# Mutating an antibody Fv against a bacterial aldolase

A glutamate on a strand of bacterial 4-hydroxy-4-methyl-2-oxoglutarate aldolase marked this binding site, with two heavy-chain loops of the starting antibody converging on it. All structures and outcomes described here were computed, not measured.

Target sequence: MPPATADLCDAHSDVVKVCQTLFRSFGQVAAFHGPIRTLSVLDDNALVRQTLERPGQGAVLVVNGGGSLKRALVGDNLAKLAIDNGWAGIVVHGAVRDTAVINTMNVGVKALGTVPLRADRDAIGEIDIPTAFGGVIFTPGDWLYADEDGLIVSPHRLHD

Starting Fv: VH: QVQLQQSGPRLVRPSQTLSLTCAISGDSVSRRFGSWSWIRQSPSRGLEWLGRTYLGSKWFNDYAVSVKSRITVNPDTSRNQFTLQLNSVTPEDTALYYCARPLKLGLVFYGGVFGYWGQGTLVTVSS VL: QSALTQPASVSGSPGQSITISCTGTSSDVDRMNFLNWYQQHPDKAPKVLLYEVSERLSGVSSRFSGSKSGNTASLTISGLQAEDQADYHCSSWGPYSTLVFGGGTKLTVL

In silico complex, binder last:
């Protein structure tokens, strides 16, 4: 049974930080958790694809798109890569597309919203850096827990 | 070719402020992505990352917990440089200070990997 | 204090292989995926050799290789040469946006 974020907050209030961003959820997996990997990009998803093509090993990929809703950073093909390569979920500070298809898939995606326009493919960005939104910092190797009630981060694993 | 050239005083009295400057050539301090860090090295503690500044929607900072109450890292876009200020220094702050920038491969920065370093400035804190 | 533990010194003879370890705490297993290795000769700034555990920078000899198991990363230098005598540092992300270095290892070539 996946750990509920509310229960983790009750048990670990001294270390958890709650992300205050209002996300929309996509895909059939409403709750997911794992060690954090990060990207910082702007309207360009080549680095997102390259990262998801590598073994996820149960990690959650946090893509900081700067909150831009101009172009979708994740579509159905990238959601499929996350499934195929063992990523626990994707959190997007930005937009996604192909959500009718994504919502049929066994994947967890959180995003600010949707836009039908595709991202650029110039491979511009920054990988594996601390990145901030929603009042929290997402640090590579820290832990993320997400469910219907929200999203929290912790400096270490909180569950057995 | 990215080069980082440091300057600043080599002797600082206890309780004063340590100030160092890192001048950048072959790159821009205000470039999107990447960060600008200060790291110090002493025999007793080895290498210590102190903090960084970086440009997002505005300038942001991240600082090591051990110095967070005393440190400021600022960009100077007009001179293409960034600075370290460390307040209320003690002899424990005696160290070789480096500025550093992340490794860049193609157009991608690896923020946890320091690919470029200044030449180092030995700062002694004593009366 | 450092969260990454390295031996203070190691030594080897020319032509041998040596290994330098870098160990985090048991809670650092996932952070070890971001482990980097630097070489530092006397009076010089550190120079990155490897990043992301095993990725070698262009221009770095293939004699340098990296691996990890659990919370321990290893730098292996094969075919040891006199110019390999230096200090070696590991680093990775720490919690809450921090970055951590190991204590450093002095390699002596005998």
């Amino acid at each position: 049974m996946p750990p509920a974020t509310a229960d983790l907050c009750d048990a670990h209030s001294d270390v958890v930080k709650v992300c205050q961003t209002l996300f929309r959820s996509f895909g059939q997996v409403a709750a997911f958790h794992g060690p954090i990997r990060t990207l910082s990009v702007l309207d360009d998803n080549a680095l997102v694809r390259q990262t998801l093509e590598r073994p996820g090993q149960g990690a959650v990929l946090v893509v900081n798109g700067g909150g831009s809703l101009k172009r979708a950073l994740v579509g159905d093909n990238l959601a499929k890569l996350a499934i195929d390569n063992g990523w626990a979920g994707i959190v997007v500070h930005g937009a996604v597309r192909d959500t009718a298809v994504i919502n049929t898939m066994n994947v967890g995606v959180k995003a600010l919203g949707t836009v039908p326009l595709r991202a650029d493919r110039d491979a511009i960005g920054e990988i594996d850096i601390p990145t901030a939104f929603g009042g929290v910092i997402f640090t590579p190797g820290d832990w993320l827990y997400a469910d219907e009630d929200g999203l929290i981060v912790s400096p270490h694993r909180l569950h057995d | 070719q990215v080069q980082l050239q440091q300057s600043g005083p080599r002797l600082v009295r206890p309780s004063q402020t340590l100030s160092l400057t890192c001048a950048i050539s072959g790159d821009s301090v205000s470039r999107r992505f990447g960060s600008w860090s200060w790291i110090r090295q002493s025999p007793s503690r080895g290498l210590e990352w102190l903090g960084r500044t970086y440009l997002g929607s505005k300038w942001f900072n991240d600082y090591a917990v051990s110095v967070k109450s005393r440190i400021t890292v600022n960009p100077d876009t007009s001179r293409n440089q960034f600075t370290l200020q460390l307040n209320s220094v003690t002899p424990e702050d005696t160290a070789l200070y480096y500025c550093a920038r992340p490794l860049k491969l193609g157009l991608v920065f690896y923020g946890g990997v320091f690919g470029y370093w200044g030449q180092g400035t030995l700062v002694t804190v004593s009366s | 204090q450092s969260a990454l533990t390295q031996p203070a010194s190691v030594s080897g003879s020319p032509g041998q292989s040596i290994t330098i370890s870098c160990t985090g705490t048991s809670s650092d297993v996932d952070r070890m995926n971001f482990l980097n290795w630097y070489q530092q000769h006397p009076d010089k700034a550190p120079k990155v050799l490897l990043y992301e555990v095993s990725e070698r920078l262009s221009g770095v000899s293939s004699r340098f290789s990296g691996s990890k198991s659990g919370n321990t990363a290893s730098l292996t230098i094969s075919g040891l040469q006199a110019e390999d005598q230096a200090d070696y540092h590991c680093s990775s992300w720490g919690p809450y946006s921090t970055l951590v270095f190991g204590g450093g290892t002095k390699l002596t070539v005998l």

That glutamate was Glu126, numbering sequentially along each chain. Antibody residues are marked VH or VL, and each variant was made from the best design so far, its parent.

## VL arginine 31 to asparagine

Compared with the parent, this mutation produced far looser predicted binding. The CDR-L1 arginine had formed a salt bridge with target Asp142, packed against Gly141 and hydrogen-bonded to the Pro155 backbone. The variant could not be placed reliably, but a short, neutral asparagine presumably lacked both the reach and the charge.

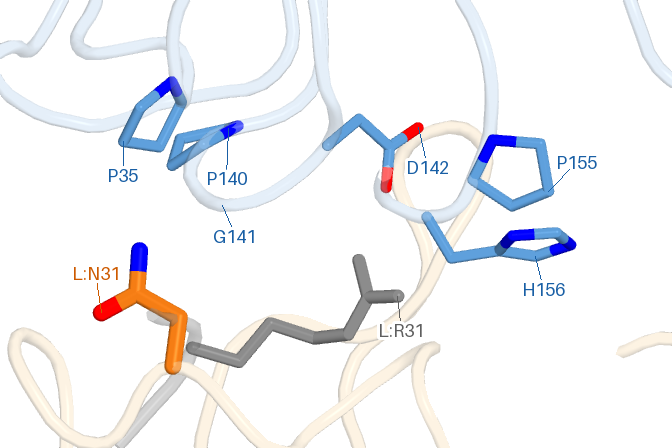
VL arginine 31 to asparagine overlaid on the parent's pose, with the old side chain gray, the new one orange and target residues including Gly141, Asp142 and Pro155 blue. Here and below, any dashes link polar atoms that lie close in one sampled model; the text goes by what most predictions agree on, which may be fewer bonds.

## VL arginine 31 to methionine and phenylalanine 34 to isoleucine

With this pair, predicted binding went down sharply. Methionine could not replace the salt bridge to target Asp142, and isoleucine removed a ring that had rested against target Arg37, Asp128 and Pro140. No dependable complex emerged, and the two losses could not be separated.

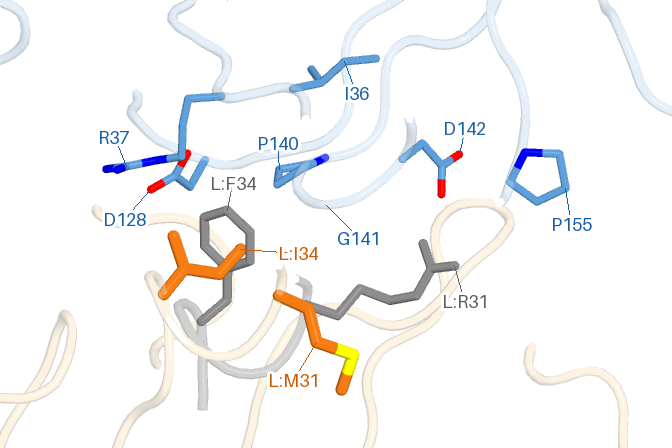
VL arginine 31 to methionine and phenylalanine 34 to isoleucine, near target Arg37, Asp128, Pro140 and Asp142.

## VH phenylalanine 109 to serine and tyrosine 110 to leucine

According to the model, these mutations greatly decreased binding. In CDR-H3, VH Phe109 had paired its backbone with target Gly125 and Ile127 while leaning on Glu126, and VH Tyr110 had covered Ile127. The variant's placement was uncertain. Serine can make the same backbone bonds, so the rings may have helped hold the loop in register.

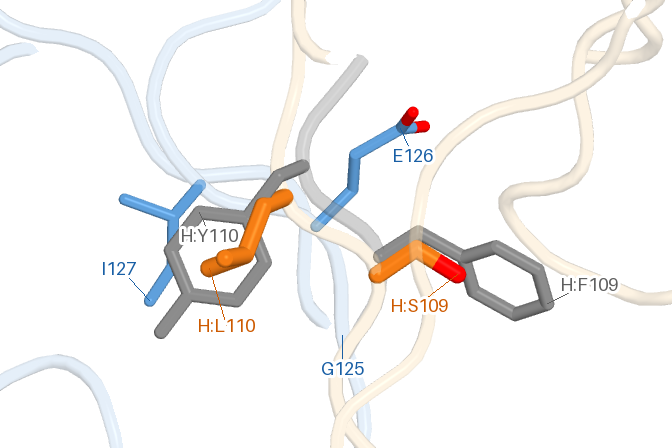
VH phenylalanine 109 to serine and tyrosine 110 to leucine, beside target Gly125, Glu126 and Ile127.

## VL tyrosine 96 to asparagine

Had the antibody adopted this mutation, the expected result would have been essentially no change in binding. The CDR-L3 tyrosine's hydrogen bond to the target Val15 backbone disappeared, along with its packing against Lys17 and Pro155. The main-chain bond to target Asp142 survived, suggesting that the ring contributed little. The parent was retained.

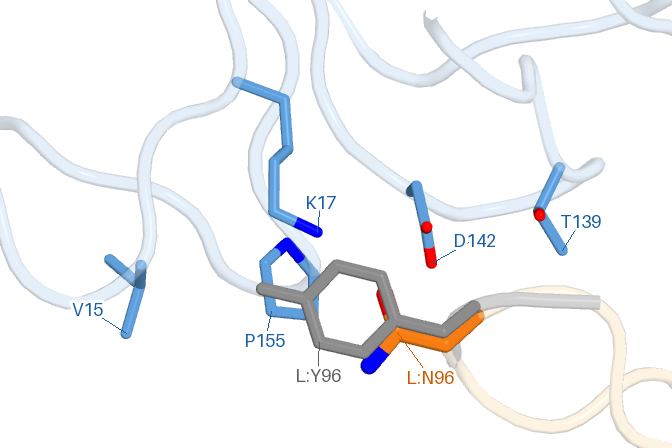
VL tyrosine 96 to asparagine, with target Val15, Lys17, Asp142 and Pro155.

## VH leucine 107 to glycine

In this variant, the antibody's predicted hold on the target was stronger. Leucine had lain against target Ile124, whereas glycine made a backbone-to-backbone hydrogen bond with Gly125. Glycine's conformational freedom probably let CDR-H3 extend its pairing with the strand. This variant became the parent.

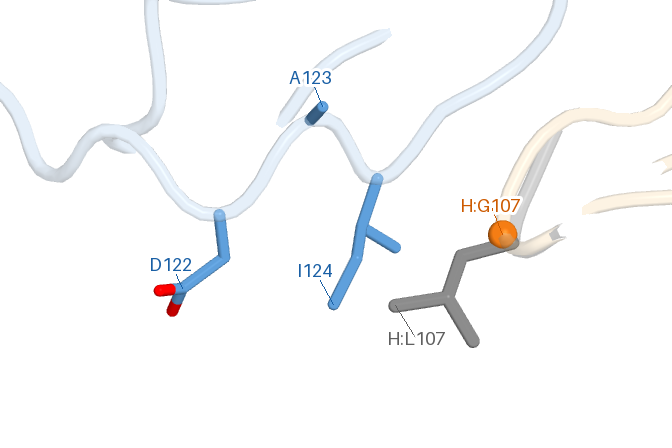
VH leucine 107 to glycine, near target Asp122, Ala123 and Ile124.

## VH valine 108 to serine and VL tyrosine 96 to aspartate

Against the new parent, these mutations gave looser modelled binding. VH Ser108 kept valine's contact with target Leu47 but lost Ile127, and the bond from VH Gly107 to target Gly125 disappeared. VL Asp96 gave up target Pro155 and only grazed Thr139 and the like-charged Asp142. Lost hydrophobic packing, charge repulsion or both could have been responsible.

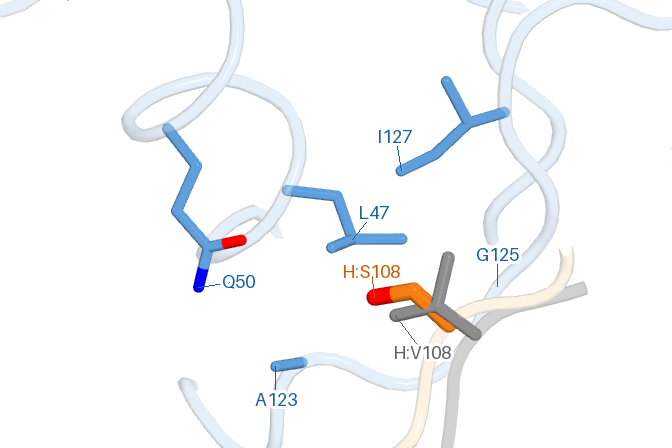
VH valine 108 to serine, with target Leu47, Gly125 and Ile127.

## VH phenylalanine 33 to serine

Here, predicted binding fell steeply. The CDR-H1 phenylalanine had spanned target Ser40, Val41, Ile124, Gly125 and Glu126, and serine retained only Glu126. VH Gly107 also lost its bond to target Gly125, so the ring seemed both to cover a broad patch and to support the neighbouring loop.

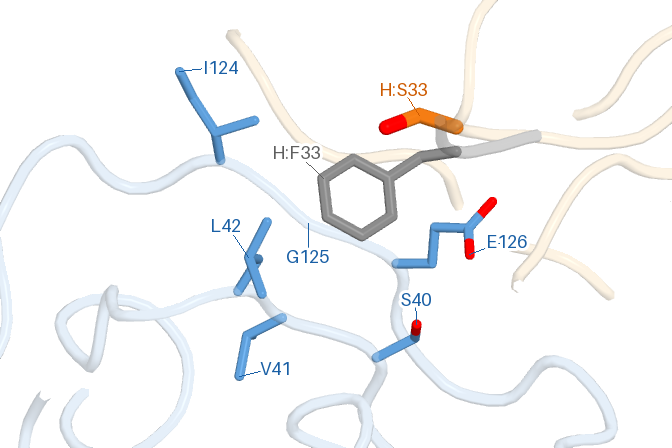
VH phenylalanine 33 to serine, facing target Ser40, Val41 and Ile124 through Glu126.

## VH arginine 32 to lysine and VL serine 97 to asparagine

The model indicated that this pair markedly decreased binding, leaving no trustworthy pose. VH Arg32 had only brushed target Leu42 and Gly66, while VL Ser97 had sat against target Pro130 and bonded through its backbone to Thr139. Crowding by the larger asparagine was plausible, but neither mutation was tested alone.

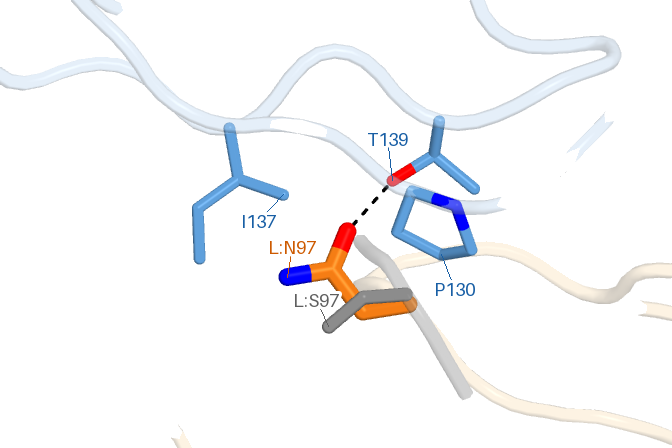
VL serine 97 to asparagine, among target Pro130, Ile137 and Thr139.

## VH leucine 105 to valine

Taking on this mutation would have cost the antibody binding, by the prediction. Neither leucine nor valine made a persistent contact with the target from this CDR-H3 position, so the contacts did not explain the loss.

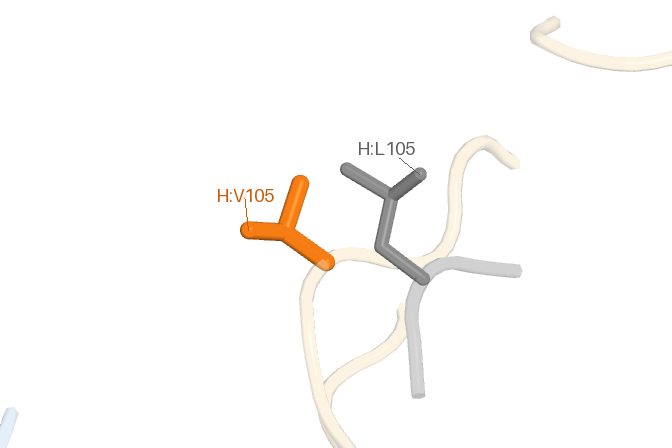
VH leucine 105 to valine, with no target residue near enough to draw.

## VH phenylalanine 109 to tyrosine and glycine 111 to leucine

This variant's computed hold was far weaker, and its position on the target was unresolved. Tyrosine added a hydroxyl to the ring that had met target Glu126. Leucine added bulk where glycine had skimmed target residues Glu126 through Ile129. Either might have disturbed the close approach that backbone pairing requires.

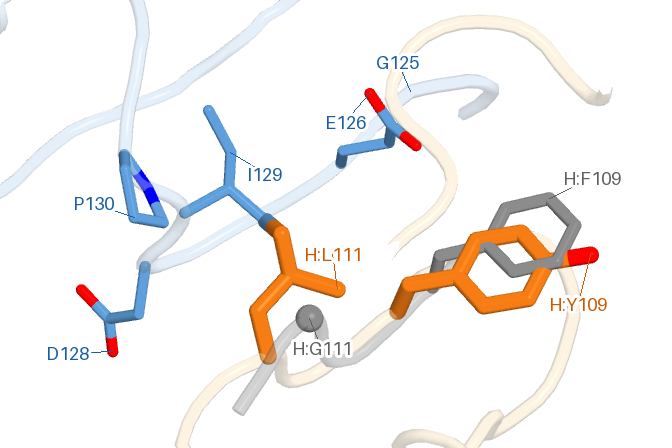
VH phenylalanine 109 to tyrosine and glycine 111 to leucine, near target Gly125, Glu126, Asp128 and Ile129.

## VH tyrosine 54 to arginine and glycine 112 to serine

Relative to the parent, this pair produced tighter predicted binding. In CDR-H2, VH Tyr54 had scarcely reached target Pro130, whereas the long arginine donated a hydrogen bond to that residue's backbone. VH Ser112, like the glycine before it, touched target Asp128 only lightly. The new bond offered an explanation, although the arginine's contribution was not isolated. Both mutations joined VH Gly107 in the new parent.

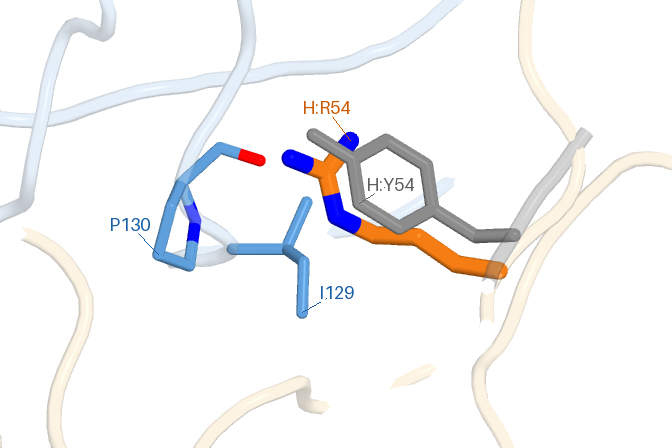
VH tyrosine 54 to arginine, beside target Ile129 and Pro130.

## VH glycine 111 to leucine and VL serine 97 to leucine

With these two leucines, modelled binding dropped a long way. In this parent, VH Gly111 had paired its backbone with target Ile127, and VL Ser97 had still met target Pro130 and Thr139. No credible complex was obtained, perhaps because one or both positions lacked room for a large side chain.

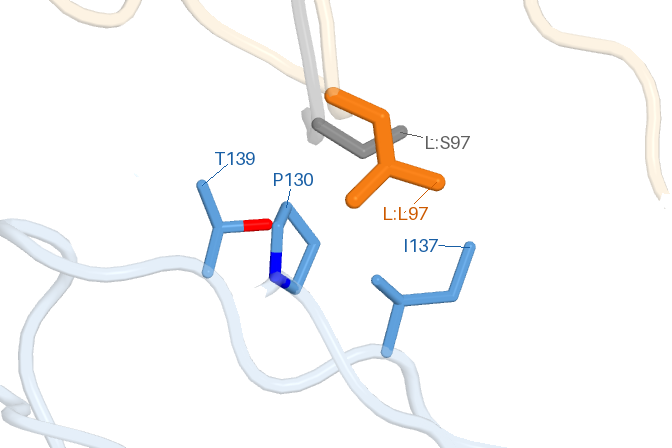
VL serine 97 to leucine, among target Pro130, Ile137 and Thr139.

## VL glutamate 55 to isoleucine

According to the model, this mutation left binding largely unaffected. The CDR-L2 glutamate had made only glancing contact with target Arg54, and isoleucine made no lasting contact. The opposite charges had apparently contributed little, and the parent stayed in place.

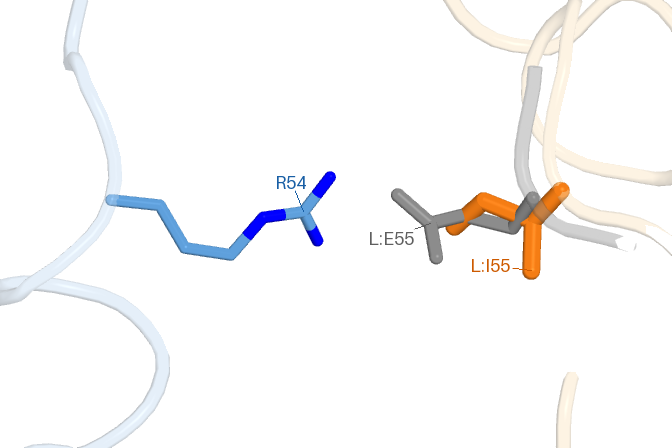
VL glutamate 55 to isoleucine, near target Arg54.

## VH phenylalanine 33 to isoleucine and VL arginine 31 to lysine

Adopting these mutations would have meant a large loss of predicted binding. VH Ile33 kept target Gly125 and Glu126 but lost Ser40, Val41 and Ile124, while VH Arg32 came away from target Leu42. VL Lys31 preserved the salt bridge to target Asp142 and the Gly141 contact, and bonded to the backbone of Pro140 instead of Pro155. The contacts pointed toward the missing ring, without excluding a cost from lysine.

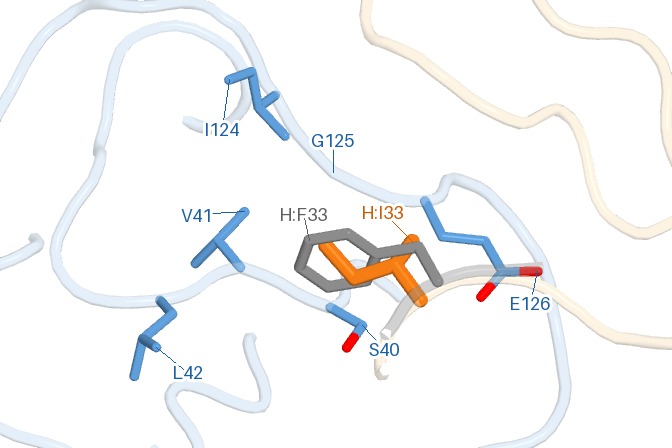
VH phenylalanine 33 to isoleucine, facing target Ser40 through Leu42 and Ile124 through Glu126.

## VH arginine 32 to threonine and VL asparagine 33 to threonine

In this variant, the predicted hold was about the same. VH Arg32 had rested on target Leu42 and VL Asn33 had just reached target Gln57, but neither threonine engaged the target consistently. VL Ser97 gained a hydrogen bond to target Thr139. Either the lost contacts were minor or that bond offset them. Neither mutation was carried forward.

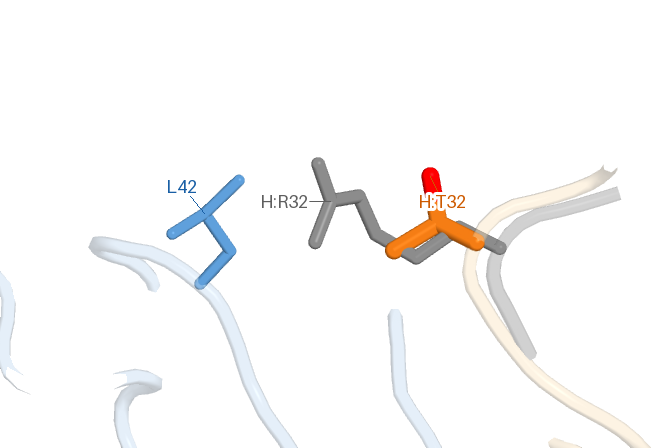
VH arginine 32 to threonine, near target Leu42.

## VH phenylalanine 109 to asparagine and glycine 111 to methionine

Set beside the parent, this pair gave much looser computed binding, with no convincing placement. Both original residues had bonded to the target Ile127 backbone, and VH Phe109 also to Gly125. Removing the ring, adding bulk at the glycine or both probably upset that pairing.

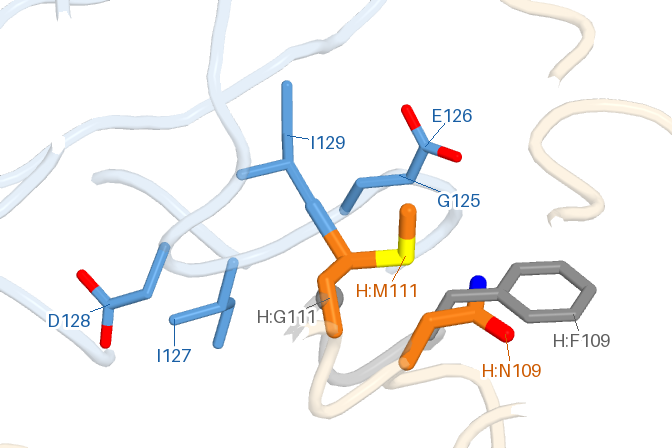
VH phenylalanine 109 to asparagine and glycine 111 to methionine, along target Gly125 through Ile129.

## The resulting Fv and what the target favored

The best design carried VH tyrosine 54 to arginine, leucine 107 to glycine and glycine 112 to serine. Its predicted binding was far better than that of the starting Fv, and its interface was modelled with confidence.

Final Fv: VH: QVQLQQSGPRLVRPSQTLSLTCAISGDSVSRRFGSWSWIRQSPSRGLEWLGRTRLGSKWFNDYAVSVKSRITVNPDTSRNQFTLQLNSVTPEDTALYYCARPLKLGGVFYGSVFGYWGQGTLVTVSS VL: QSALTQPASVSGSPGQSITISCTGTSSDVDRMNFLNWYQQHPDKAPKVLLYEVSERLSGVSSRFSGSKSGNTASLTISGLQAEDQADYHCSSWGPYSTLVFGGGTKLTVL

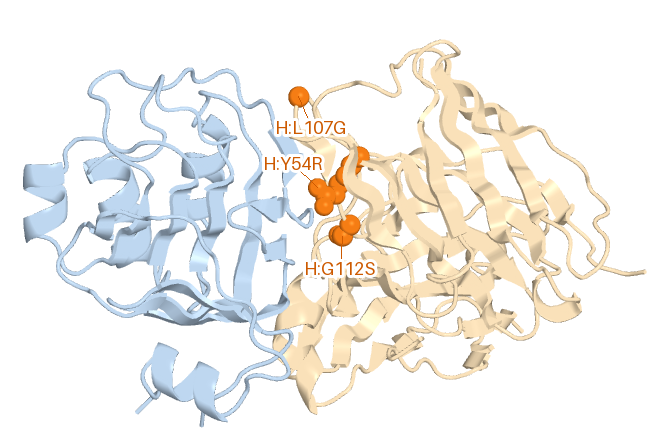
The whole final complex, with the target pale blue, the antibody pale orange and side chains that differ from the start as orange spheres.

The predictions favored a CDR-H3 that laid its backbone along target Gly125 to Ile127, bonding through VH Gly107, Phe109 and Gly111, with hydrophobic support from VH Val108 and Tyr110. They also favored a broad aromatic side chain at VH 33 and a long, positive one at VL 31, facing target Asp142. An arginine at VH 54, reaching the target Pro130 backbone, was favored in company with VH Ser112. VL Phe34 and Trp93 covered target Asp128 and Pro140, and VL Glu52 formed salt bridges with target Arg37 and Arg54, although the tryptophan and glutamate were never varied.

The clearest things to avoid, on these predictions, were losing the VH Phe33 ring or the VL Arg31 charge, and shortening VH Leu105 to valine. Enlarging VH Gly111 or VL Ser97 and replacing VH Phe109 were also disfavored, though only ever in paired mutations. VH 32 and VL 33, 55 and 96 each accepted a substitution with little predicted effect.